# Shaping a nanobody against a MIP18 family-like protein

The target is a MIP18 family-like domain-containing protein from Thermodesulfobacteriota, possibly just one domain of it.

Target sequence: MQALENLIIQALSKVIDPATGIDVIRMRLIPDANMDKEGNVKIVFRPSSPVCPLAYKLAYDIKRAIKDIEGVKSVAIKVEGFRDAKKLETILGEI

Starting nanobody sequence: QVQLQESGGGLVQPGGSLRLSCAASGTSRILLELGWYRQAPGKERELVASILALDDTTYAESVEGRFTISRDNVKNTLYLQMNSLKPEDTAMYYCRDDYSGSWGQGTQVTVSS

Predicted starting complex, target first:
């Protein structure tokens, strides 16, 4: 459990917002993260604005960074504070 | 629901040191940002120090250089090392999970000659 959590944090720290050069954890774009005992991960993603032009890219990068980590069974991304949150969540569910 | 339990408070002379601990339990959440706050009698609760995952830290100006925040992700424990304590550091100290807004019950620190 704790080793897998550290792998998830390390992976997220490599997801960089190209507009700032800063990772999504330091930018506080992930206000919450959760993992159950089976390896099902839930990430809350909050882009920097409701109309952030990079929201799709960053959310995609977040899911890709985590989904193939050994021990991760699934990744669900809840999108908050974004105009098209439901559309983005639907797209993320397809990958 | 995260459960936070502070310990390590006490009575200490000026110039002394204390180490506070905060044990986090009862949650499946990955705790990405944790903090220490304090409240002196008659004052508002204020941030003392905070720490993100991967150890990015922030300190209140009044404690910088004297206090050190750290965390042990294996033990799910947050620490505050307090050195060079002054009477104005007297307060109830609280640990907090900043996203959920959950607080511990607090531990008293009293700096008095």
């Amino acid at each position: 459990m704790q080793a897998l959590e550290n792998l998830i944090i390390q992976a997220l720290s490599k997801v960089i917002d190209p507009a700032t050069g800063i990772d999504v954890i330091r930018m506080r774009l992930i206000p919450d993260a959760n993992m159950d005992k089976e390896g099902n991960v839930k990430i809350v993603f909050r882009p920097s604005s409701p109309v952030c032009p990079l929201a799709y890219k960053l959310a995609y990068d977040i899911k890709r960074a985590i989904k193939d980590i050994e021990g991760v069974k699934s990744v669900a991304i809840k999108v908050e504070g974004f105009r098209d949150a439901k559309k983005l969540e639907t797209i993320l569910g397809e990958i | 629901q995260v459960q936070l339990q502070e310990s390590g408070g006490g009575l200490v002379q000026p110039g002394g040191s204390l180490r506070l601990s905060c044990a986090a339990s009862g949650t499946s959440r990955i705790l990405l940002e944790l903090g220490w706050y304090r409240q002196a009698p008659g004052k508002e609760r204020e941030l003392v120090a905070s720490i993100l995952a991967l150890d990015d830290t922030t300190y209140a100006e009044s404690v910088e250089g004297r206090f050190t925040i750290s965390r042990d992700n294996v033990k799910n424990t947050l620490y505050l090392q307090m050195n060079s304590l002054k009477p104005e550091d007297t307060a109830m100290y609280y640990c907090r999970d900043d996203y959920s807004g959950s607080w511990g019950q607090g531990t008293q620190v009293t700096v008095s000659s």

The target's site combines helical residues (including Glu5, Asn6, Ile8, Ile9, Gln10, Ile25 and Arg26), a loop (Arg28, Ile30 and Pro31) and a strand running from Asp32 to Met35. Numbering is sequential along each chain and follows no antibody scheme. All structures and binding outcomes here are computed predictions, not measurements.

## CDR1 at the strand and CDR2 at the helices

Mutant 1. What happens when the starting binder takes Arg29Lys and Ile30Glu together?

Prediction: The pair is predicted to destabilize the complex greatly and is dropped. Originally, binder Arg29 forms a salt bridge with target Asp32, while binder Ile30 nestles against target Glu5, Ile8, Ile9 and Ala33 and pairs its backbone with that of Ala33. The mutant cannot be placed reliably. A carboxylate probably suits this largely nonpolar patch poorly, especially beside a glutamate, but the edits are not separated.

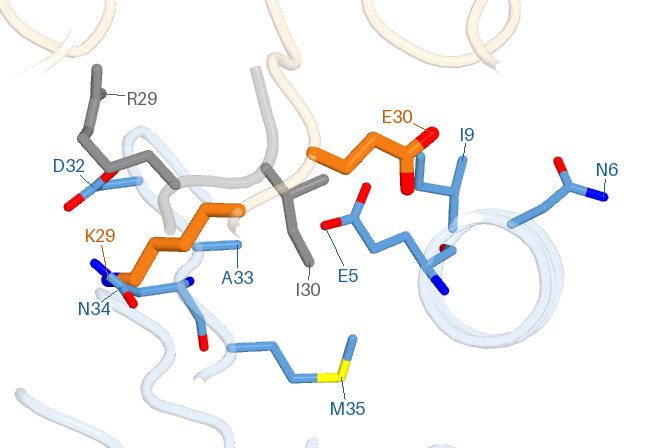
Ile30Glu and Arg29Lys overlaid on the earlier pose, with old side chains gray, new ones orange and target residues, including Glu5, Ile9 and Asp32, blue. These views use one predicted model apiece and draw its polar contacts as dashes; the description keeps to bonds found in a majority of the models.

Mutant 2. How does Leu52Thr in CDR2 fare?

Prediction: Predicted affinity is essentially unchanged, so the starting design stays. Leucine rests against target Arg26 and Arg28, whereas the smaller threonine keeps no consistent contact. Binder Leu54 meanwhile reaches target Ser13. Either the lost contacts matter little or this gain may offset them.

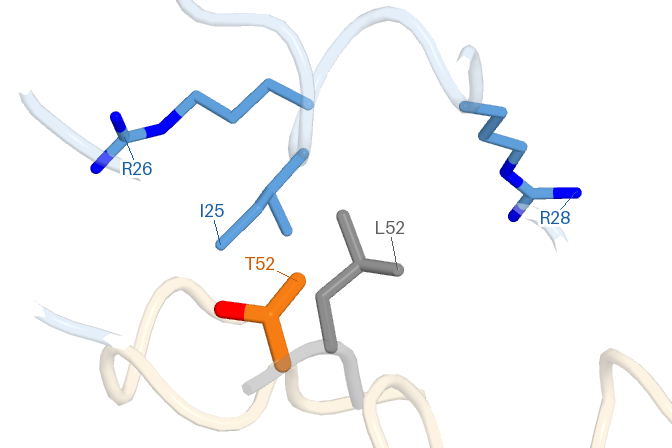
Leu52Thr beside target Ile25, Arg26 and Arg28.

Mutant 3. What does Leu52Ile do at the same position?

Prediction: It outperforms the starting design in silico and is carried forward. Isoleucine trades the packing against target Arg26 and Arg28 for glancing contact with Ile25 and Arg26, and binder Leu32 now meets target Ile25. The benefit may be indirect, since the new side chain's own contacts do not explain it.

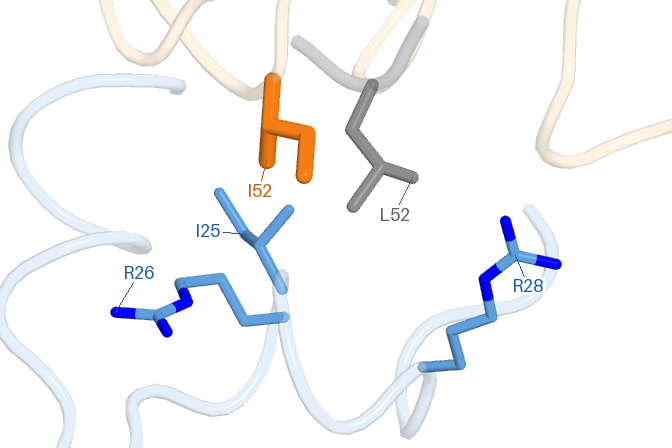
Leu52Ile with target Ile25, Arg26 and Arg28.

Mutant 4. How does the complex respond to Arg29Phe in CDR1?

Prediction: Predicted affinity is far lower than for the best design so far, and arginine stays. Binder Arg29 pairs with target Asp32, hydrogen-bonds to the backbone of Pro31 and uses its own backbone to bond with Asn34. With phenylalanine, no dependable binding arrangement emerges. The ring offers neither charge nor hydrogen-bond donors, which likely explains the loss.

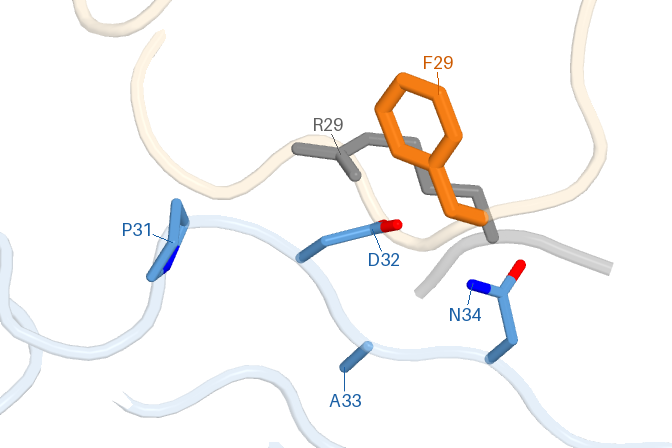
Arg29Phe near target Pro31, Asp32, Ala33 and Asn34.

Mutant 5. What follows from Ile30Pro, one position along the binder?

Prediction: This mutant underperforms severely in silico and is discarded. Isoleucine fits between the target's helix (Glu5, Ile8, Ile9) and strand (Ala33 to Met35), with a backbone hydrogen bond to Ala33. The proline mutant's placement is uncertain. Proline lacks an amide hydrogen and restricts the backbone, so it could disrupt both the pairing and the nonpolar fit.

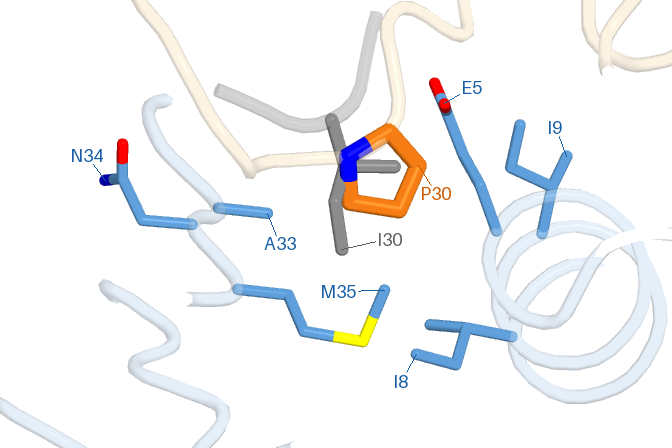
Ile30Pro overlaid on the earlier pose, among target Glu5, Ile8, Ile9 and Ala33 to Met35.

Mutant 6. What is the effect of Leu54Val in CDR2?

Prediction: The edit is predicted to destabilize the complex, so leucine remains. Leucine spans target Asn6, Ile9 and Gln10, but valine reaches only Gln10. Binder framework residues Asp72 and Asn76 gain contacts with target Asn6 and Gln2, respectively, apparently without compensating. Valine seems too short to cover this helix face.

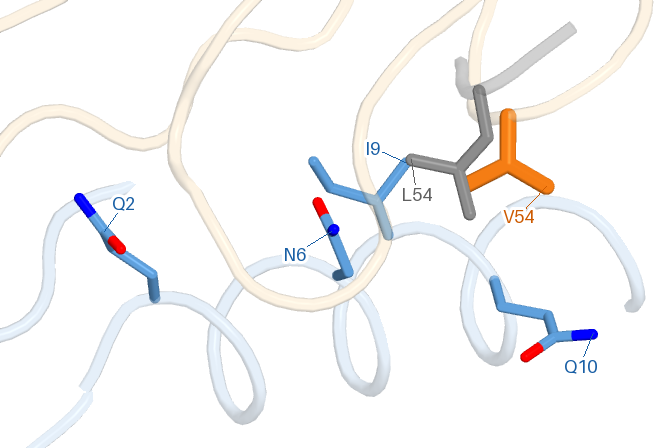
Leu54Val with target Gln2, Asn6, Ile9 and Gln10.

## The CDRs across the strand, helices and loop

Mutant 7. How do Ser28Thr in CDR1 and Asp98Ala in CDR3 fare together?

Prediction: Predicted affinity is higher, and both edits join Leu52Ile. Threonine preserves serine's hydrogen bond to target Asn34 and its backbone pairing with Met35. Binder Asp98 only grazes target Arg28, and alanine makes no lasting contact. Binder Leu32 also loses contact with target Ile9. These contacts do not explain the gain, and neither edit can be credited alone.

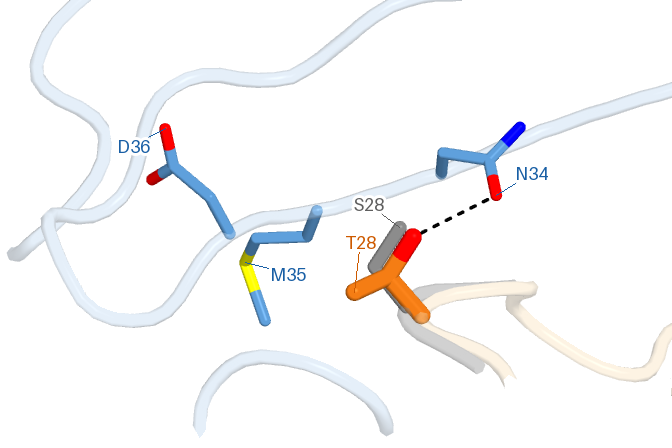
Ser28Thr alongside target Asn34, Met35 and Asp36.

Mutant 8. What comes of combining Leu32Phe in CDR1 with Leu54Phe in CDR2?

Prediction: The combination underperforms the best design so far in silico, and both leucines stay. Binder Leu32 touches target Ile25 and Ile30, and phenylalanine adds Ile9, Leu12 and Ala33. The backbone of binder Leu31 also bonds to target Glu5. At binder position 54, however, the ring keeps target Asn6 and loses Ile9 and Gln10. That loss may outweigh the additions, though either ring could be responsible.

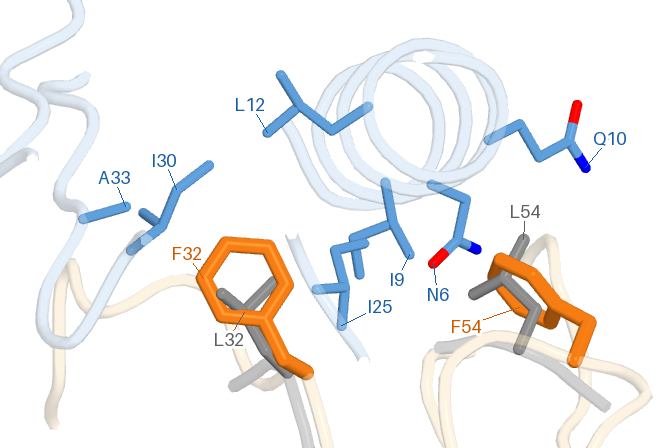
Leu32Phe and Leu54Phe amid target Asn6, Ile9, Gln10, Leu12, Ile25, Ile30 and Ala33.

Mutant 9. What happens when CDR1 takes Arg29Asn and Glu33Tyr?

Prediction: Predicted affinity is much lower, and neither edit is kept. Asparagine retains the backbone hydrogen bond to target Asn34 but loses arginine's links to Asp32 and Pro31. Tyrosine gives up glutamate's salt bridge with target Arg28, instead lying against Ile25 and Arg28 and bonding to the target backbone at Ile25 and Ile30. Neighboring contacts are both gained and lost. Removing the salt bridges plausibly costs more than the new contacts return.

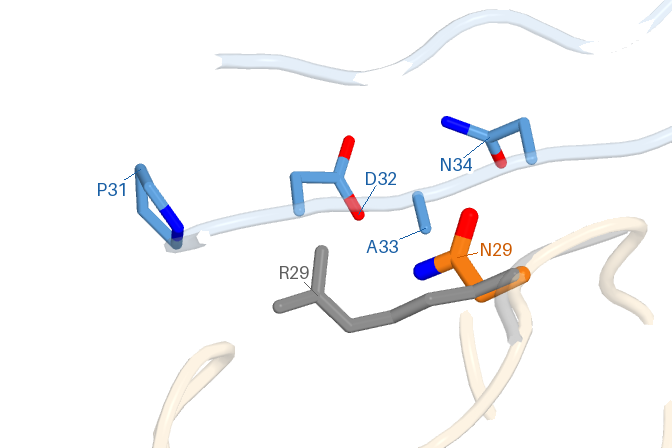
Arg29Asn beside target Pro31, Asp32, Ala33 and Asn34.

Mutant 10. How does Tyr99Arg in CDR3 affect the complex?

Prediction: It is predicted to stabilize the complex and is carried forward. Tyrosine bonds to the backbone of target Ile25 and leans on target Arg28, Ile30 and Pro31. Arginine bonds to the backbones of both target Ile25 and Ile30 while touching Ile25 and Pro31. Its hydrogen-bond donors probably suit the backbone carbonyls here, enough to offset the like charge of nearby target Arg28 and the lost contact between binder Ile52 and target Arg26.

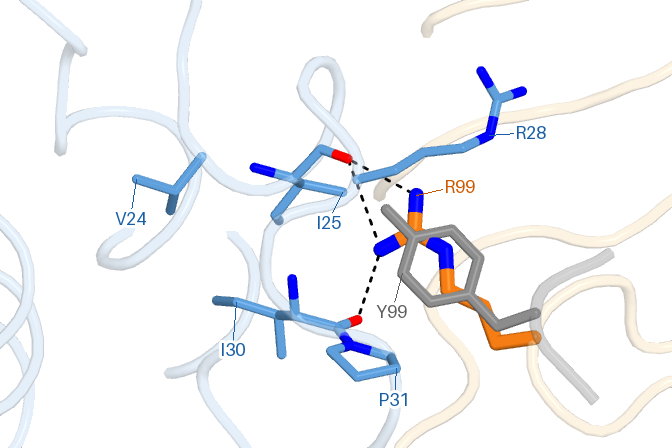
Tyr99Arg with target Val24, Ile25, Arg28, Ile30 and Pro31.

## CDR1 and its CDR2 neighbors

Mutant 11. What does Leu32Lys do in CDR1?

Prediction: In silico it underperforms by a wide margin, so leucine is retained. Leucine sits against the nonpolar target residues Ile25 and Ile30, while the lysine mutant finds no convincing position on the target. The likely cost is stripping water from a charged group in a hydrophobic setting.

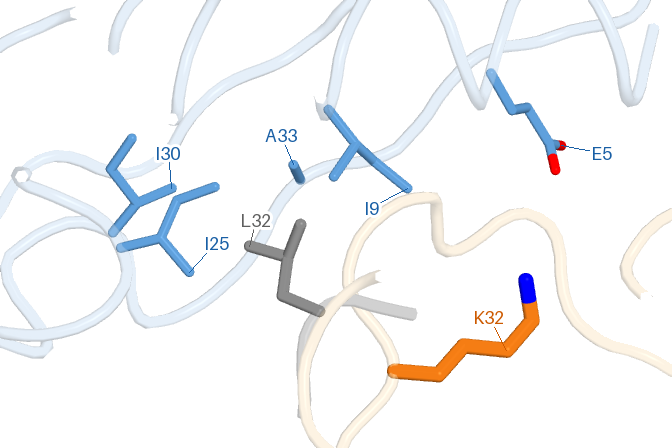
Leu32Lys near target Glu5, Ile9, Ile25, Ile30 and Ala33.

Mutant 12. How does the binder fare with Ile30Ser and Leu31Tyr?

Prediction: These edits are predicted to destabilize the complex sharply and are set aside. Binder Ile30 contacts target Ile8, Ile9 and Ala33 to Met35, whereas binder Leu31 merely brushes Ile9. The mutant's placement is too uncertain to assign contacts. Small, polar serine probably cannot fill isoleucine's space, although the tyrosine may contribute.

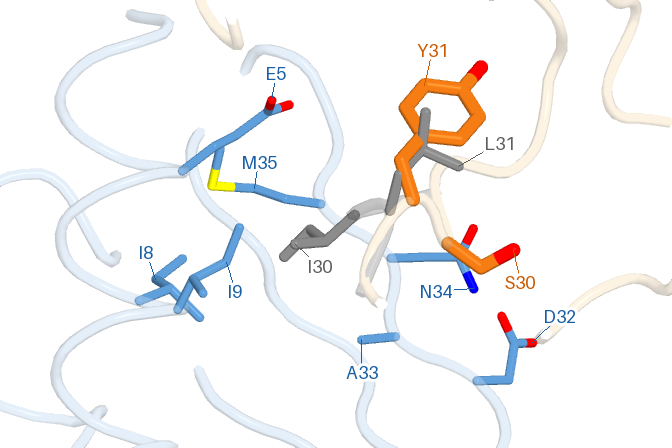
Ile30Ser and Leu31Tyr overlaid on the earlier pose, with target Glu5, Ile8, Ile9 and Asp32 to Met35.

Mutant 13. What results from Thr28Tyr in CDR1 plus Leu54Thr in CDR2?

Prediction: The result is far lower predicted affinity, and both edits are dropped. Tyrosine keeps the backbone pairing with target Met35 and lies along Met35, Asp36 and Lys37, but loses the hydrogen bond to Asn34. Binder Thr54 holds target Ile9 while losing Asn6 and Gln10. Binder Arg29 also loses its bond to target Asn34, and binder Arg99 its contact with target Pro31. Either edit could account for the decline.

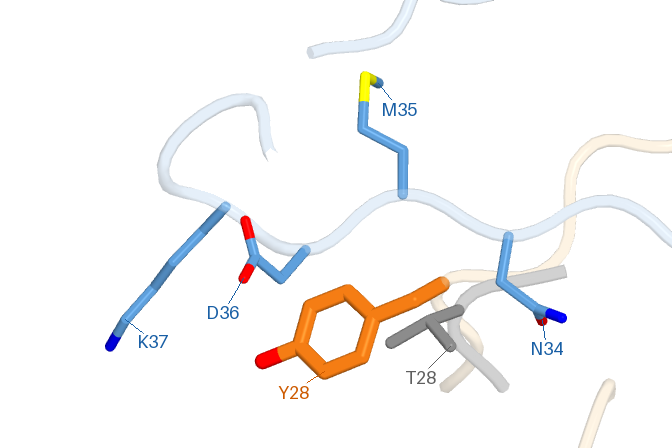
Thr28Tyr along target Asn34, Met35, Asp36 and Lys37.

Mutant 14. What is the effect of Ala53Ile in CDR2?

Prediction: The mutant underperforms in silico, so alanine stays. Alanine only skims target Ile9, Ser13, Ile25 and Arg26, while isoleucine makes fuller contact with all but Ile9. Some contacts appear elsewhere, but binder Asn73 loses packing against target Asn6, as does binder Arg99 against target Pro31. The extra bulk may shift how the nanobody sits.

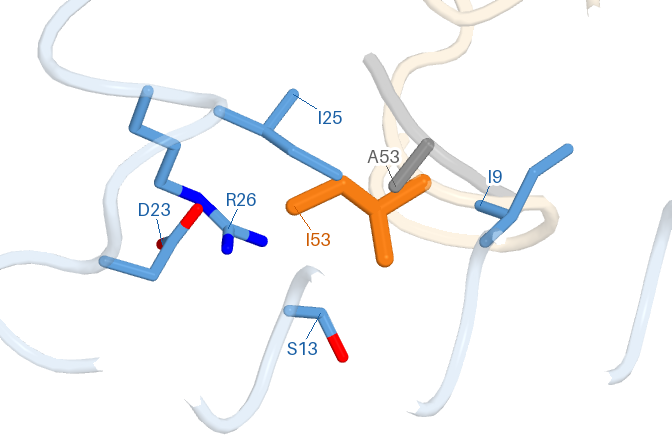
Ala53Ile among target Ile9, Ser13, Asp23, Ile25 and Arg26.

## CDR1 opposite the target's charged residues

Mutant 15. How does the binder respond to Arg29Ser?

Prediction: Serine is predicted to destabilize the complex strongly and is not adopted. It replaces the salt bridge to target Asp32 with a hydrogen bond, adds a bond to the Ala33 backbone and keeps the one to Asn34. Despite gains at binder Leu31 and Arg99, binder Ile30 loses contact with target Ile9, Asn34 and Met35. Arginine thus appears to provide charge pairing and to help seat its neighbor.

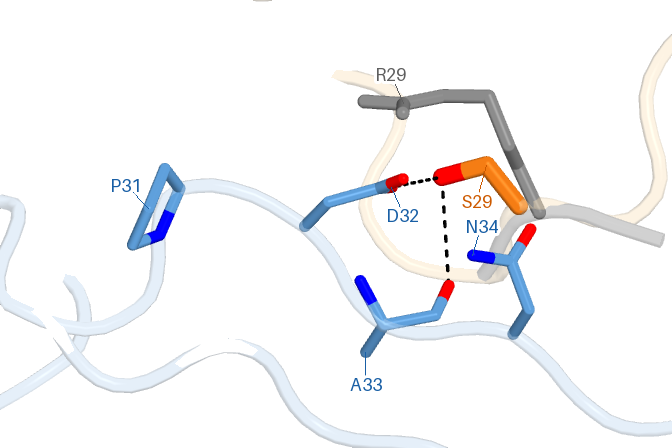
Arg29Ser with target Pro31, Asp32, Ala33 and Asn34.

Mutant 16. What does Glu33Asn do in CDR1?

Prediction: Predicted affinity is much lower, and glutamate stays. Its salt bridge with target Arg28 gives way to faint contact with Ile25 and Arg28, although binder Leu32 gains target Ile9. The shorter, neutral amide apparently cannot stand in for the carboxylate.

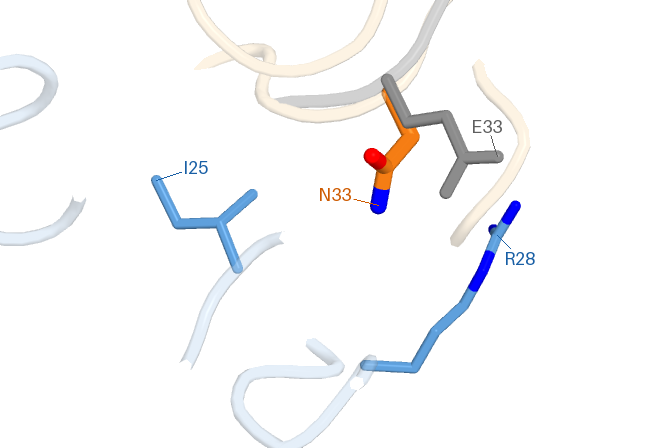
Glu33Asn beside target Ile25 and Arg28.

## The whole interface

The best design overall carries Ser28Thr, Leu52Ile, Asp98Ala and Tyr99Arg. It far outperforms the starting nanobody in silico, and its interface is predicted with confidence.

Final sequence: QVQLQESGGGLVQPGGSLRLSCAASGTTRILLELGWYRQAPGKERELVASIIALDDTTYAESVEGRFTISRDNVKNTLYLQMNSLKPEDTAMYYCRDARSGSWGQGTQVTVSS

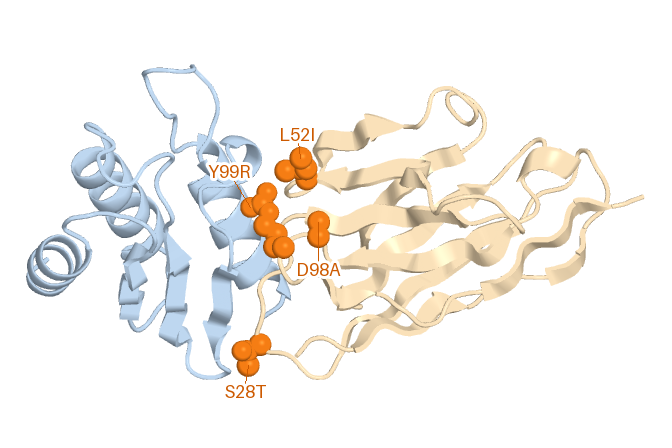
The final complex, with the target pale blue, the binder pale orange and side chains that differ from the start as orange spheres.

The predictions favor an interface carried by the binder's CDR1: Arg29 opposite target Asp32, Glu33 opposite target Arg28, and nonpolar Ile30 and Leu32 against the target's hydrophobic surface. Binder positions 28 and 30 pair with the backbone of the target strand, and a small hydroxyl side chain at 28 reaches target Asn34.

In CDR2, they favor isoleucine at 52, a small residue at 53 and leucine at 54 to span the helix. Binder Asp56 pairs with target Arg26, and binder Asn73 bonds to target Asn6, though no edit probes either. In CDR3, they favor arginine at 99, donating hydrogen bonds to the target backbone.

They disfavor removing the CDR1 salt bridges, putting proline at binder position 30 or lysine at 32, enlarging 53 and shortening 54. Polar residues at 30 also look unfavorable, though they appear only in paired edits. Extra contacts are not predicted to help when they come at the expense of the charge pairs or the nonpolar fit.